The binder covered a largely nonpolar surface on a bacterial anti-sigma factor antagonist, formed by the face of one helix, the end of another and an adjoining loop. The binder was a nanobody (VHH), numbered here sequentially along its chain. All structures and effects on binding described below were inferred by computation, and none was measured.

Target sequence: MQMRSFWDQDVYVIELAGKLMGGPDSEGFHSQVKEAVQRGGRNVIVDLRGVDWLNSWGVGLLVSAYTTIKNSGGQLALVGCSPKVMTVFKMTRFDSVFIFADSVTGAVSKF

Starting nanobody: EVQLVESGGGLVQAGGSLRLSCVASGISIKNNFLAWYRQPPGNERDWVATILLDVAVYADSVKGRFTVSRDNAKNTLYLQMNSLEPEDTATYYCWDDNAGIWGQGTLVTVSS

Folding the sequences together gives this model.
Amino acid sequence: MQMRSFWDQDVYVIELAGKLMGGPDSEGFHSQVKEAVQRGGRNVIVDLRGVDWLNSWGVGLLVSAYTTIKNSGGQLALVGCSPKVMTVFKMTRFDSVFIFADSVTGAVSKF
Amino acid sequence: EVQLVESGGGLVQAGGSLRLSCVASGISIKNNFLAWYRQPPGNERDWVATILLDVAVYADSVKGRFTVSRDNAKNTLYLQMNSLEPEDTATYYCWDDNAGIWGQGTLVTVSS
């Protein structure tokens, strides 16, 4: 899993690429989410356009981020989910938990 | 050995409450997707609720009446069922998605 993060005005964007399967990459992701919150980020976007696969552990990684951000008073959106990735969210029933959008701009409008 | 054991089912009148328990052994439930399903007599198993960490999602038919929770120290998943209706009559099963296992079920009968 490759990861890149940056501020876009008031929105903290975390771009992910590859496979979200859990394991050692999860600590880096948790650190970026904590950093966004510590810097006062209320609106966080995880960009999944580069993600070609995830399993239930990958969903758990995103639920952990959701919990961290929500507990700080913020909101999390997921952007760029492929149909295959969206199917995993629906199968785990967590498609109702997240804000989904096709793009960063689309996600910002839903905050 | 990995196993889930449900309990707390029984006969209750409409409007009543029950709390179901699902005790896990051989695995930790702490970071697992846990779910409750129910199978009404003569029907397929229906999804009721799922919990991961402290985030829970519910079927529309049970929202506001049922609450799922877990106690990590007791390695136990709970389903609090309030305002029970006859259509809630079913065998209730817990499911651990990470382990891919079911419990044996506990029967809930709601009389009118």
């Amino acid at each position: 899993m490759q990861m890149r993060s940056f501020w876009d005005q008031d929105v903290y964007v975390i771009e992910l690429a590859g496979k979200l399967m859990g394991g050692p990459d999860s600590e880096g992701f948790h650190s970026q989410v904590k950093e966004a919150v510590q810097r006062g980020g209320r609106n966080v976007i995880v960009d999944l356009r580069g993600v070609d696969w995830l399993n239930s552990w990958g969903v758990g990684l995103l639920v952990s981020a959701y919990t961290t951000i929500k507990n700080s008073g913020g909101q999390l959106a997921l952007v760029g989910c492929s149909p295959k990735v969206m199917t995993v969210f629906k199968m785990t029933r967590f498609d109702s938990v997240f804000i989904f959008a096709d793009s960063v701009t689309g996600a910002v409008s839903k905050f | 050995e990995v196993q889930l054991v449900e309990s707390g089912g029984g006969l209750v009148q409409a409007g009543g409450s029950l709390r179901l328990s699902c005790v896990a052994s051989g695995i930790s439930i702490k970071n697992n997707f846990l779910a409750w399903y129910r199978q009404p007599p003569g029907n397929e198993r229906d999804w009721v609720a799922t919990i991961l960490l402290d985030v829970a999602v519910y079927a529309d038919s049970v929202k506001g009446r049922f609450t799922v929770s877990r106690d990590n120290a007791k390695n136990t998943l709970y389903l609090q069922m309030n305002s029970l209706e006859p259509e809630d009559t079913a065998t209730y099963y817990c499911w651990d998605d990470n382990a891919g296992i079911w419990g044996q079920g506990t029967l809930v009968t709601v009389s009118s």

At the start, the nanobody's Phe33, in CDR1, lay against target Ser56, Val59, Thr92 and Phe94. In CDR2, Leu52, Leu53 and Val55 gathered around target Val63, Thr50 and Val57 met target Phe94, and Asp54 formed a hydrogen bond with target Thr67. Framework residue Trp47 rested on target Arg93. Each trial made replacements in the current lead and was judged against it.

The first trial, Thr50Ser + Asp97Glu, was predicted to bind better. Without its methyl group, binder residue 50 went from resting on target Phe94 to grazing it and Thr92, while the longer acid in CDR3 brushed target Ser56 just as the shorter one had. These contacts did not explain the gain, and both replacements were carried forward.

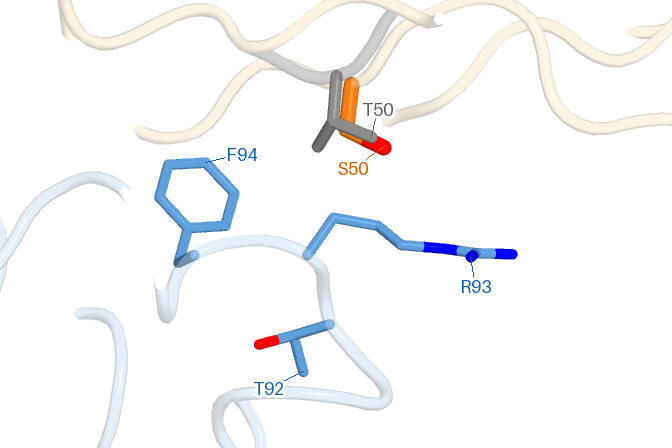
Thr50Ser near target Thr92, Arg93 and Phe94, with the old side chain gray, the new one orange and the target's residues blue. In every panel, a dashed line is a polar contact in that particular model; the description keeps to bonds found in a majority of the models.

With Leu53Ser + Val55Ile, predicted binding was greatly reduced. Binder Leu53 had covered target Val63 and Ser64, and Val55 had sat among target Val63, Tyr66, Phe94 and Val97. The variant could not be placed reliably. Serine may have removed useful nonpolar surface, or isoleucine may have crowded a snug site.

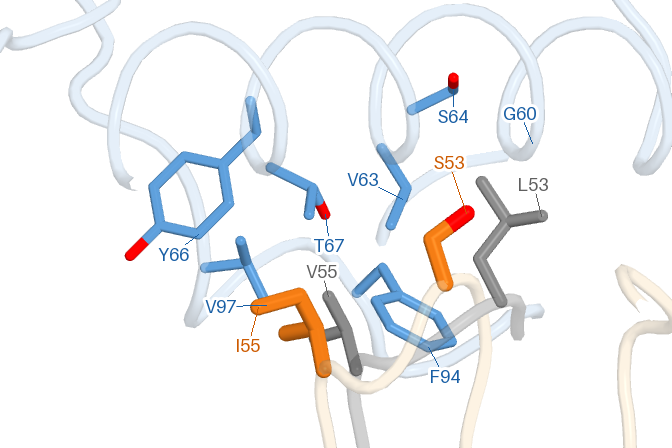
Leu53Ser + Val55Ile, with target Val63, Ser64, Tyr66 and Phe94.

Ser50His + Leu53Gly was far less likely to bind, by the model, and its position on the target was uncertain. Histidine put a ring where the binder's serine had only skimmed target Thr92 and Phe94, and glycine removed the side chain covering target Val63 and Ser64. Either could have been responsible.

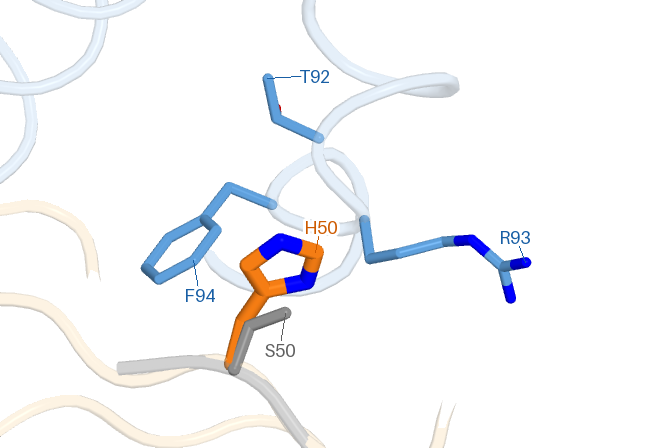
Ser50His beside target Thr92, Arg93 and Phe94.

Ala99Leu, in CDR3, was predicted to boost binding greatly. The alanine had made no lasting contact, and the leucine only brushed target Trp57, but other contacts appeared. Binder Asn98 and the backbone of Glu97 formed hydrogen bonds with target Ser56, and Phe33 settled against target Val59. The leucine therefore seemed to act indirectly, perhaps by holding CDR3 in a suitable shape. This design became the current lead.

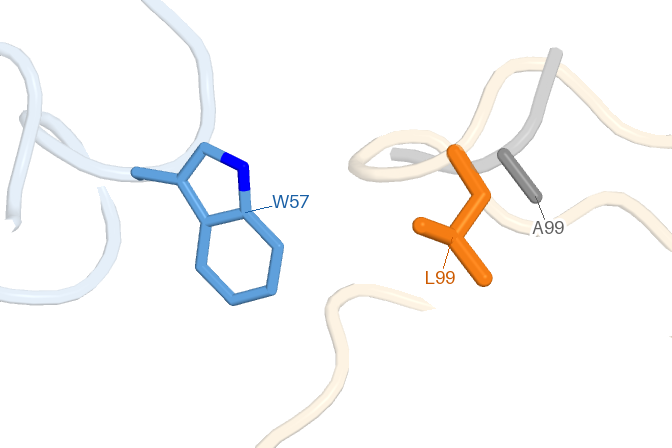
Ala99Leu next to target Trp57.

Asp54Leu + Leu99Val was computed to be strongly unfavorable. Leucine could not reproduce the hydrogen bond from binder Asp54 to target Thr67, and the shorter valine lost touch with target Trp57. The hydrogen bonds to target Ser56 and the contact of binder Phe33 with target Val59 also vanished, undoing what had arrived with Leu99.

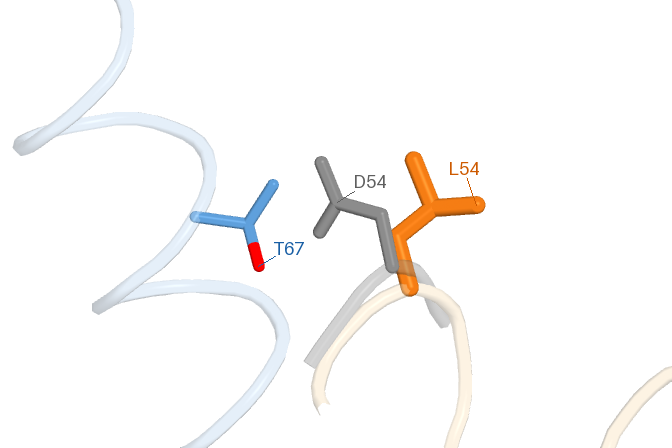
Asp54Leu beside target Thr67.

Phe33Pro + Asn98Asp was predicted to bind much worse. The binder's phenylalanine had spanned target Val59, Thr92 and Phe94, whereas proline reached only Ser56. Aspartate kept the hydrogen bond to target Ser56 but left Trp57, and the backbone bond from binder Glu97 disappeared. Binder Ser50 moved closer to target Phe94, yet the loss of nonpolar coverage plausibly mattered more.

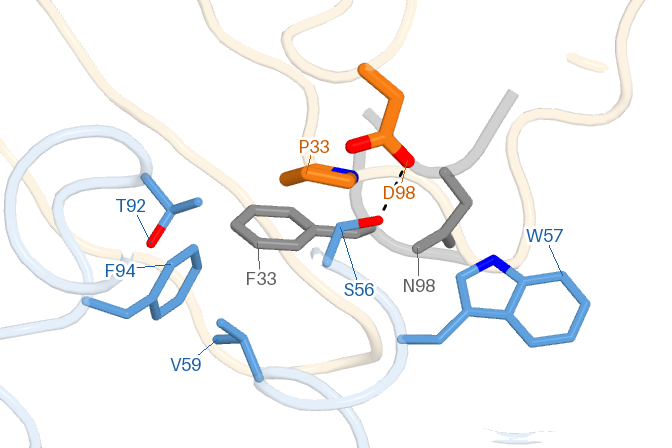
Phe33Pro + Asn98Asp, with target Ser56, Trp57, Val59, Thr92 and Phe94.

For Ser50Phe + Asn98Met, predicted binding was sharply reduced, and no dependable arrangement of the complex emerged. A ring at binder position 50 may again have been too large for the space by target Thr92 and Phe94. Methionine also lacked the amide with which binder Asn98, lying against target Trp57, had bonded to Ser56.

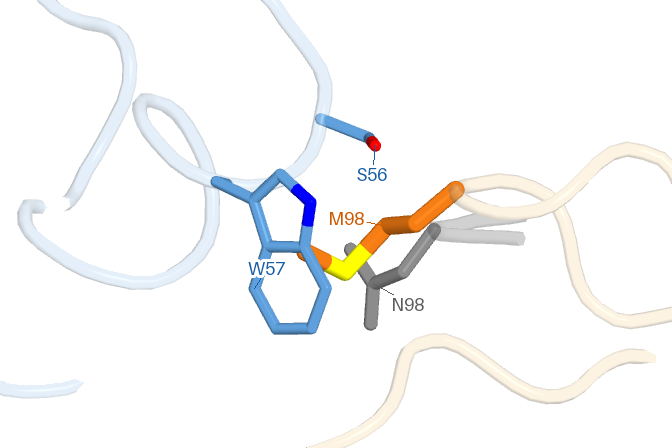
Asn98Met near target Ser56 and Trp57, with the variant laid onto the earlier design's pose.

Val57Trp + Asn98Ala was predicted to diminish binding greatly. The binder's compact Val57 had fitted against target Arg93 and Phe94, where an indole might not have had room, and alanine could not supply the side-chain hydrogen bond to target Ser56. With no trustworthy placement of the variant, both explanations remained conjecture.

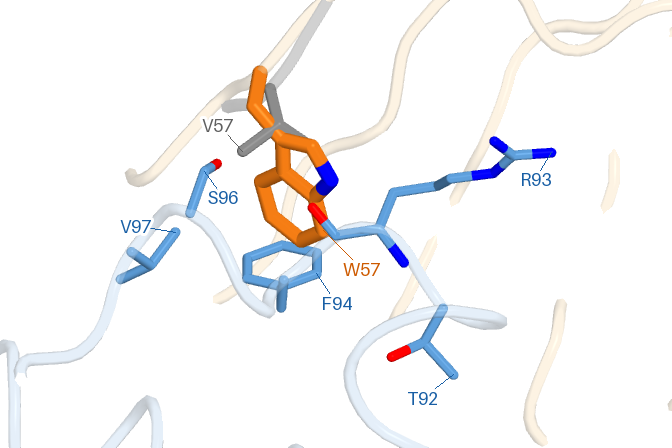
Val57Trp near target Arg93, Phe94 and Val97, with the variant laid onto the earlier design's pose.

Phe33Trp + Asn98Ile was less likely to bind, by the model. Tryptophan kept the phenylalanine's partners and added target Ser56, but binder Leu52 lost its contacts with target Val59 and Gly60, as though displaced by the larger ring. Isoleucine only grazed target Ser56 and Trp57, and the hydrogen bonds from binder positions 97 and 98 were gone.

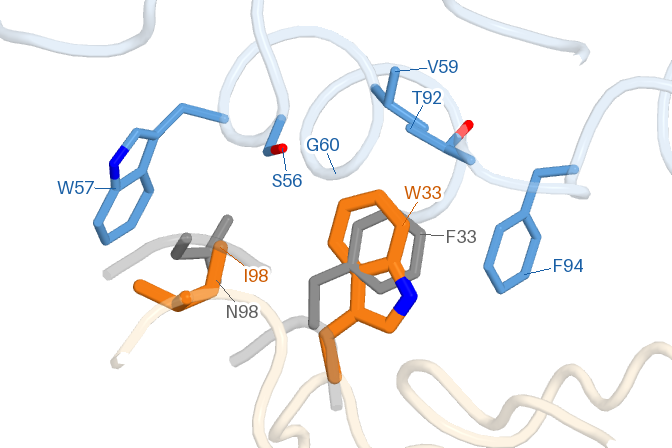
Phe33Trp + Asn98Ile, with target Ser56, Trp57, Val59, Gly60 and Phe94.

Ser50Thr + Leu99Val was computed to be unfavorable. Threonine restored close contact with target Phe94, and binder Phe33 gained target Ser56. Valine, however, again fell short of target Trp57, and the backbone bond from binder Glu97 was lost. The recurrence cast suspicion on Val99, although it was never tested alone.

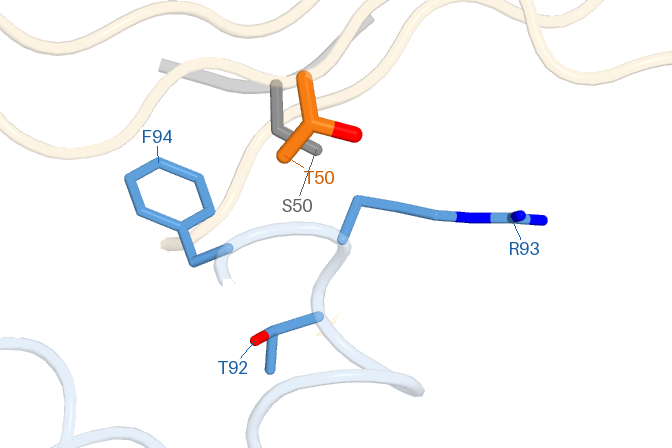
Ser50Thr beside target Thr92, Arg93 and Phe94.

Leu52Met + Asn98Leu was predicted to bind far worse. Methionine held on to target Gly60, Val63 and Phe94 but gave up Val59, as did binder Phe33. Leucine at position 98 lay against target Ser56 and Trp57, yet the hydrogen bonds from CDR3 to Ser56 were lost. A side chain of roughly asparagine's shape apparently could not stand in for its polarity, though methionine may have shared the blame.

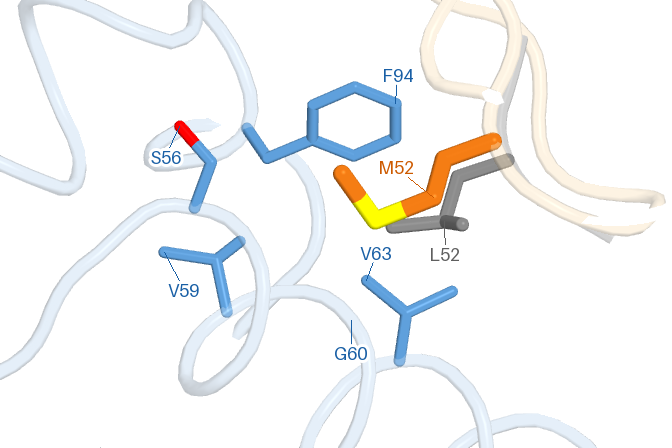
Leu52Met among target Val59, Gly60, Val63 and Phe94.

With Leu53Phe, predicted binding was essentially unchanged. The ring kept the leucine's contacts with target Val63 and Ser64 and extended over Gly60, where the absence of a side chain leaves the helix open. The extra contact brought no clear benefit, and the current lead stayed as it was.

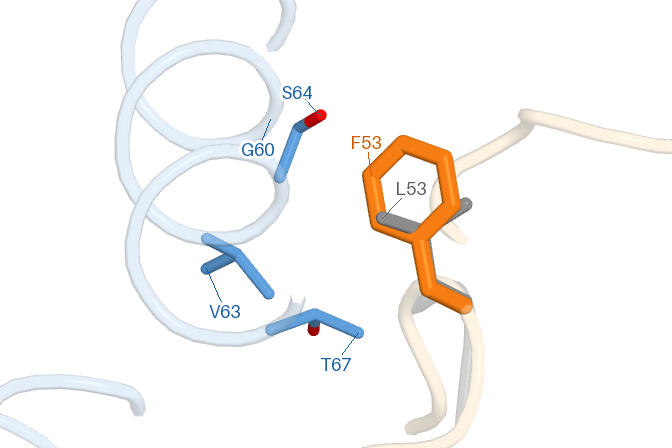
Leu53Phe over target Gly60, Val63 and Ser64.

Val55Tyr + Asn98Leu was computed to be highly unfavorable, and the model found no convincing way to seat it. Tyrosine was probably too bulky for the site that binder Val55 occupied among target Val63, Tyr66, Phe94 and Val97. The loss of the Asn98 amide, which had bonded to target Ser56, offered a second explanation.

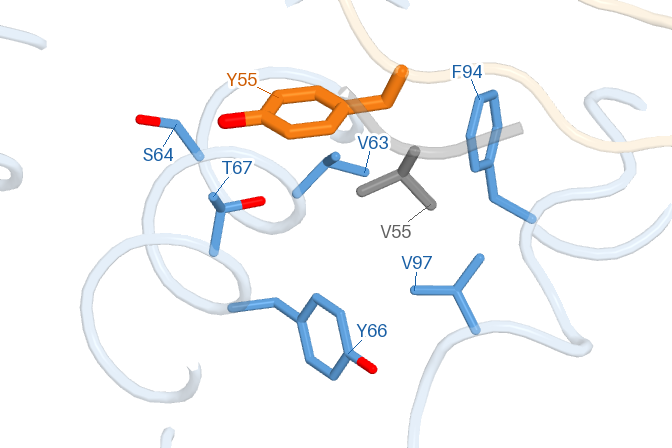
Val55Tyr among target Val63, Tyr66, Phe94 and Val97.

Leu53Phe + Gly100Lys was more likely to bind, by the model. The phenylalanine again added target Gly60 to Val63 and Ser64, while neither glycine nor lysine at binder position 100 made lasting contact. Since Leu53Phe alone had been neutral, the gain pointed to the lysine, by itself or in combination. The contacts did not show why, though replacing a flexible glycine might have steadied CDR3. Both replacements were kept.

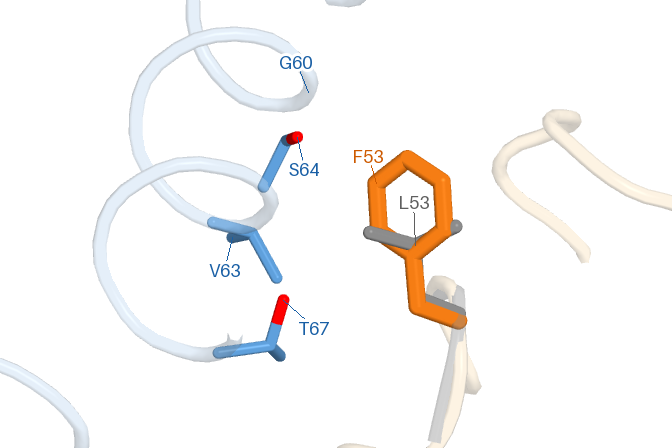
Leu53Phe against target Gly60, Val63 and Ser64.

With Phe33Ile + Ser50Thr, predicted binding was improved. Isoleucine retained target Val59, Thr92 and Phe94 and added Ser56, while threonine reached target Arg93 as well as Phe94. Binder Asn32 now met target Trp57, and Glu97 met target Thr92. In exchange, binder Leu52 left target Val59, binder Val57 left target Phe94, and Glu97 lost its backbone bond, which was evidently dispensable here. The smaller, branched residue at position 33 may have allowed a closer fit, but the two effects were not separated. The pair entered the current lead.

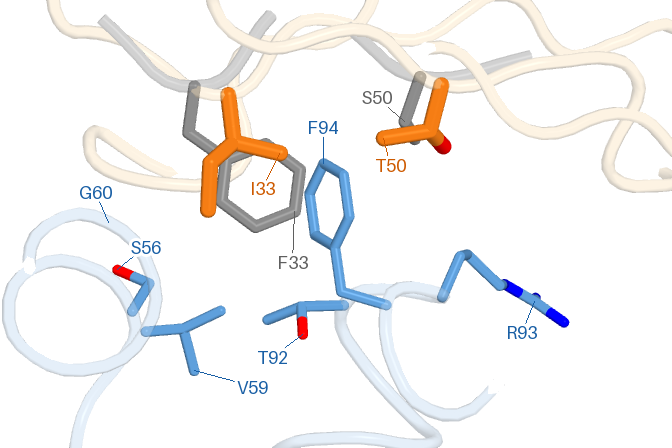
Phe33Ile + Ser50Thr, with target Ser56, Val59, Thr92, Arg93 and Phe94.

Ile33Tyr + Leu52Thr was predicted to diminish binding severely, leaving no reliable picture of the complex. Tyrosine brought bulk and a hydroxyl to the site by target Val59, Thr92 and Phe94. Threonine was shorter and more polar than the leucine that had covered target Gly60, Val63 and Phe94. Either might have disrupted the nonpolar center of the interface.

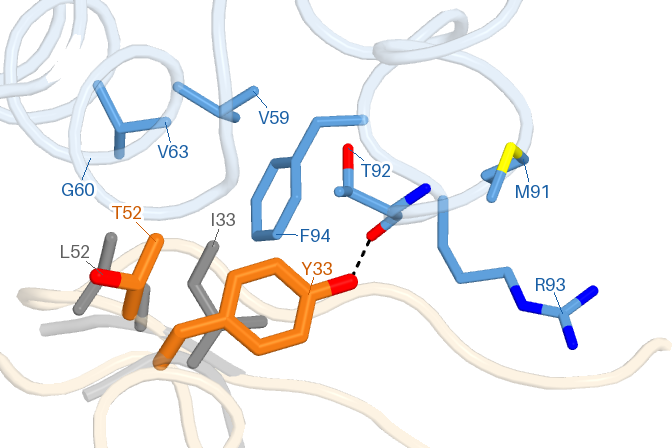
Ile33Tyr + Leu52Thr, with target Val59, Gly60, Val63, Thr92 and Phe94.

The best design overall was the one produced by Phe33Ile + Ser50Thr. It differed from the start by Phe33Ile + Leu53Phe + Asp97Glu + Ala99Leu + Gly100Lys, position 50 having returned to threonine. It was predicted to bind far better than the starting nanobody, with a confidently modelled interface.

Final nanobody: EVQLVESGGGLVQAGGSLRLSCVASGISIKNNILAWYRQPPGNERDWVATILFDVAVYADSVKGRFTVSRDNAKNTLYLQMNSLEPEDTATYYCWDENLKIWGQGTLVTVSS

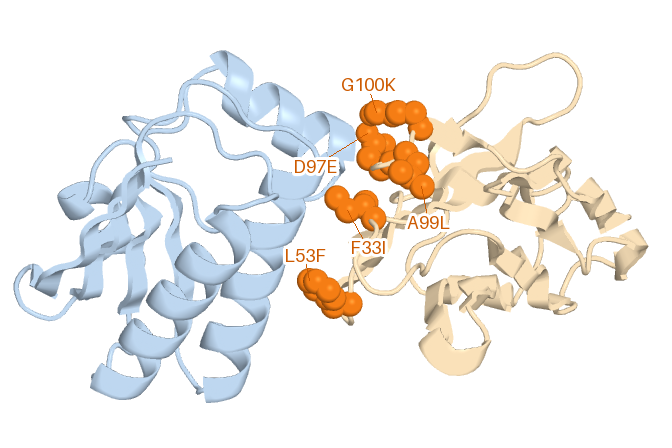
The whole final complex, with the target pale blue, the binder pale orange and the side chains that differ from the start as orange spheres.

Taken together, the predictions favored nonpolar side chains of moderate size over target Val59, Val63 and Phe94: isoleucine or phenylalanine at binder position 33, leucine at 52 and valine at 55, with leucine or phenylalanine at 53. Beside the target's Arg93 and Phe94, they favored a small serine or threonine at binder position 50 and valine at 57, with framework Trp47 resting on the arginine. In CDR3, they favored Asn98, whose amide bonded to target Ser56 next to Trp57, supported by Leu99 and probably Lys100, which made little or no contact themselves.

The predictions disfavored designs with rings at binder positions 50, 55 or 57, proline, tryptophan or tyrosine at 33, small or polar residues at 52 or 53, leucine in place of Asp54, valine at 99, or any tested substitute for Asn98. All of these came in pairs of replacements, so each warning is provisional. The favored pattern was a closely fitted nonpolar center, with a hydrogen bond to target Ser56 at its edge.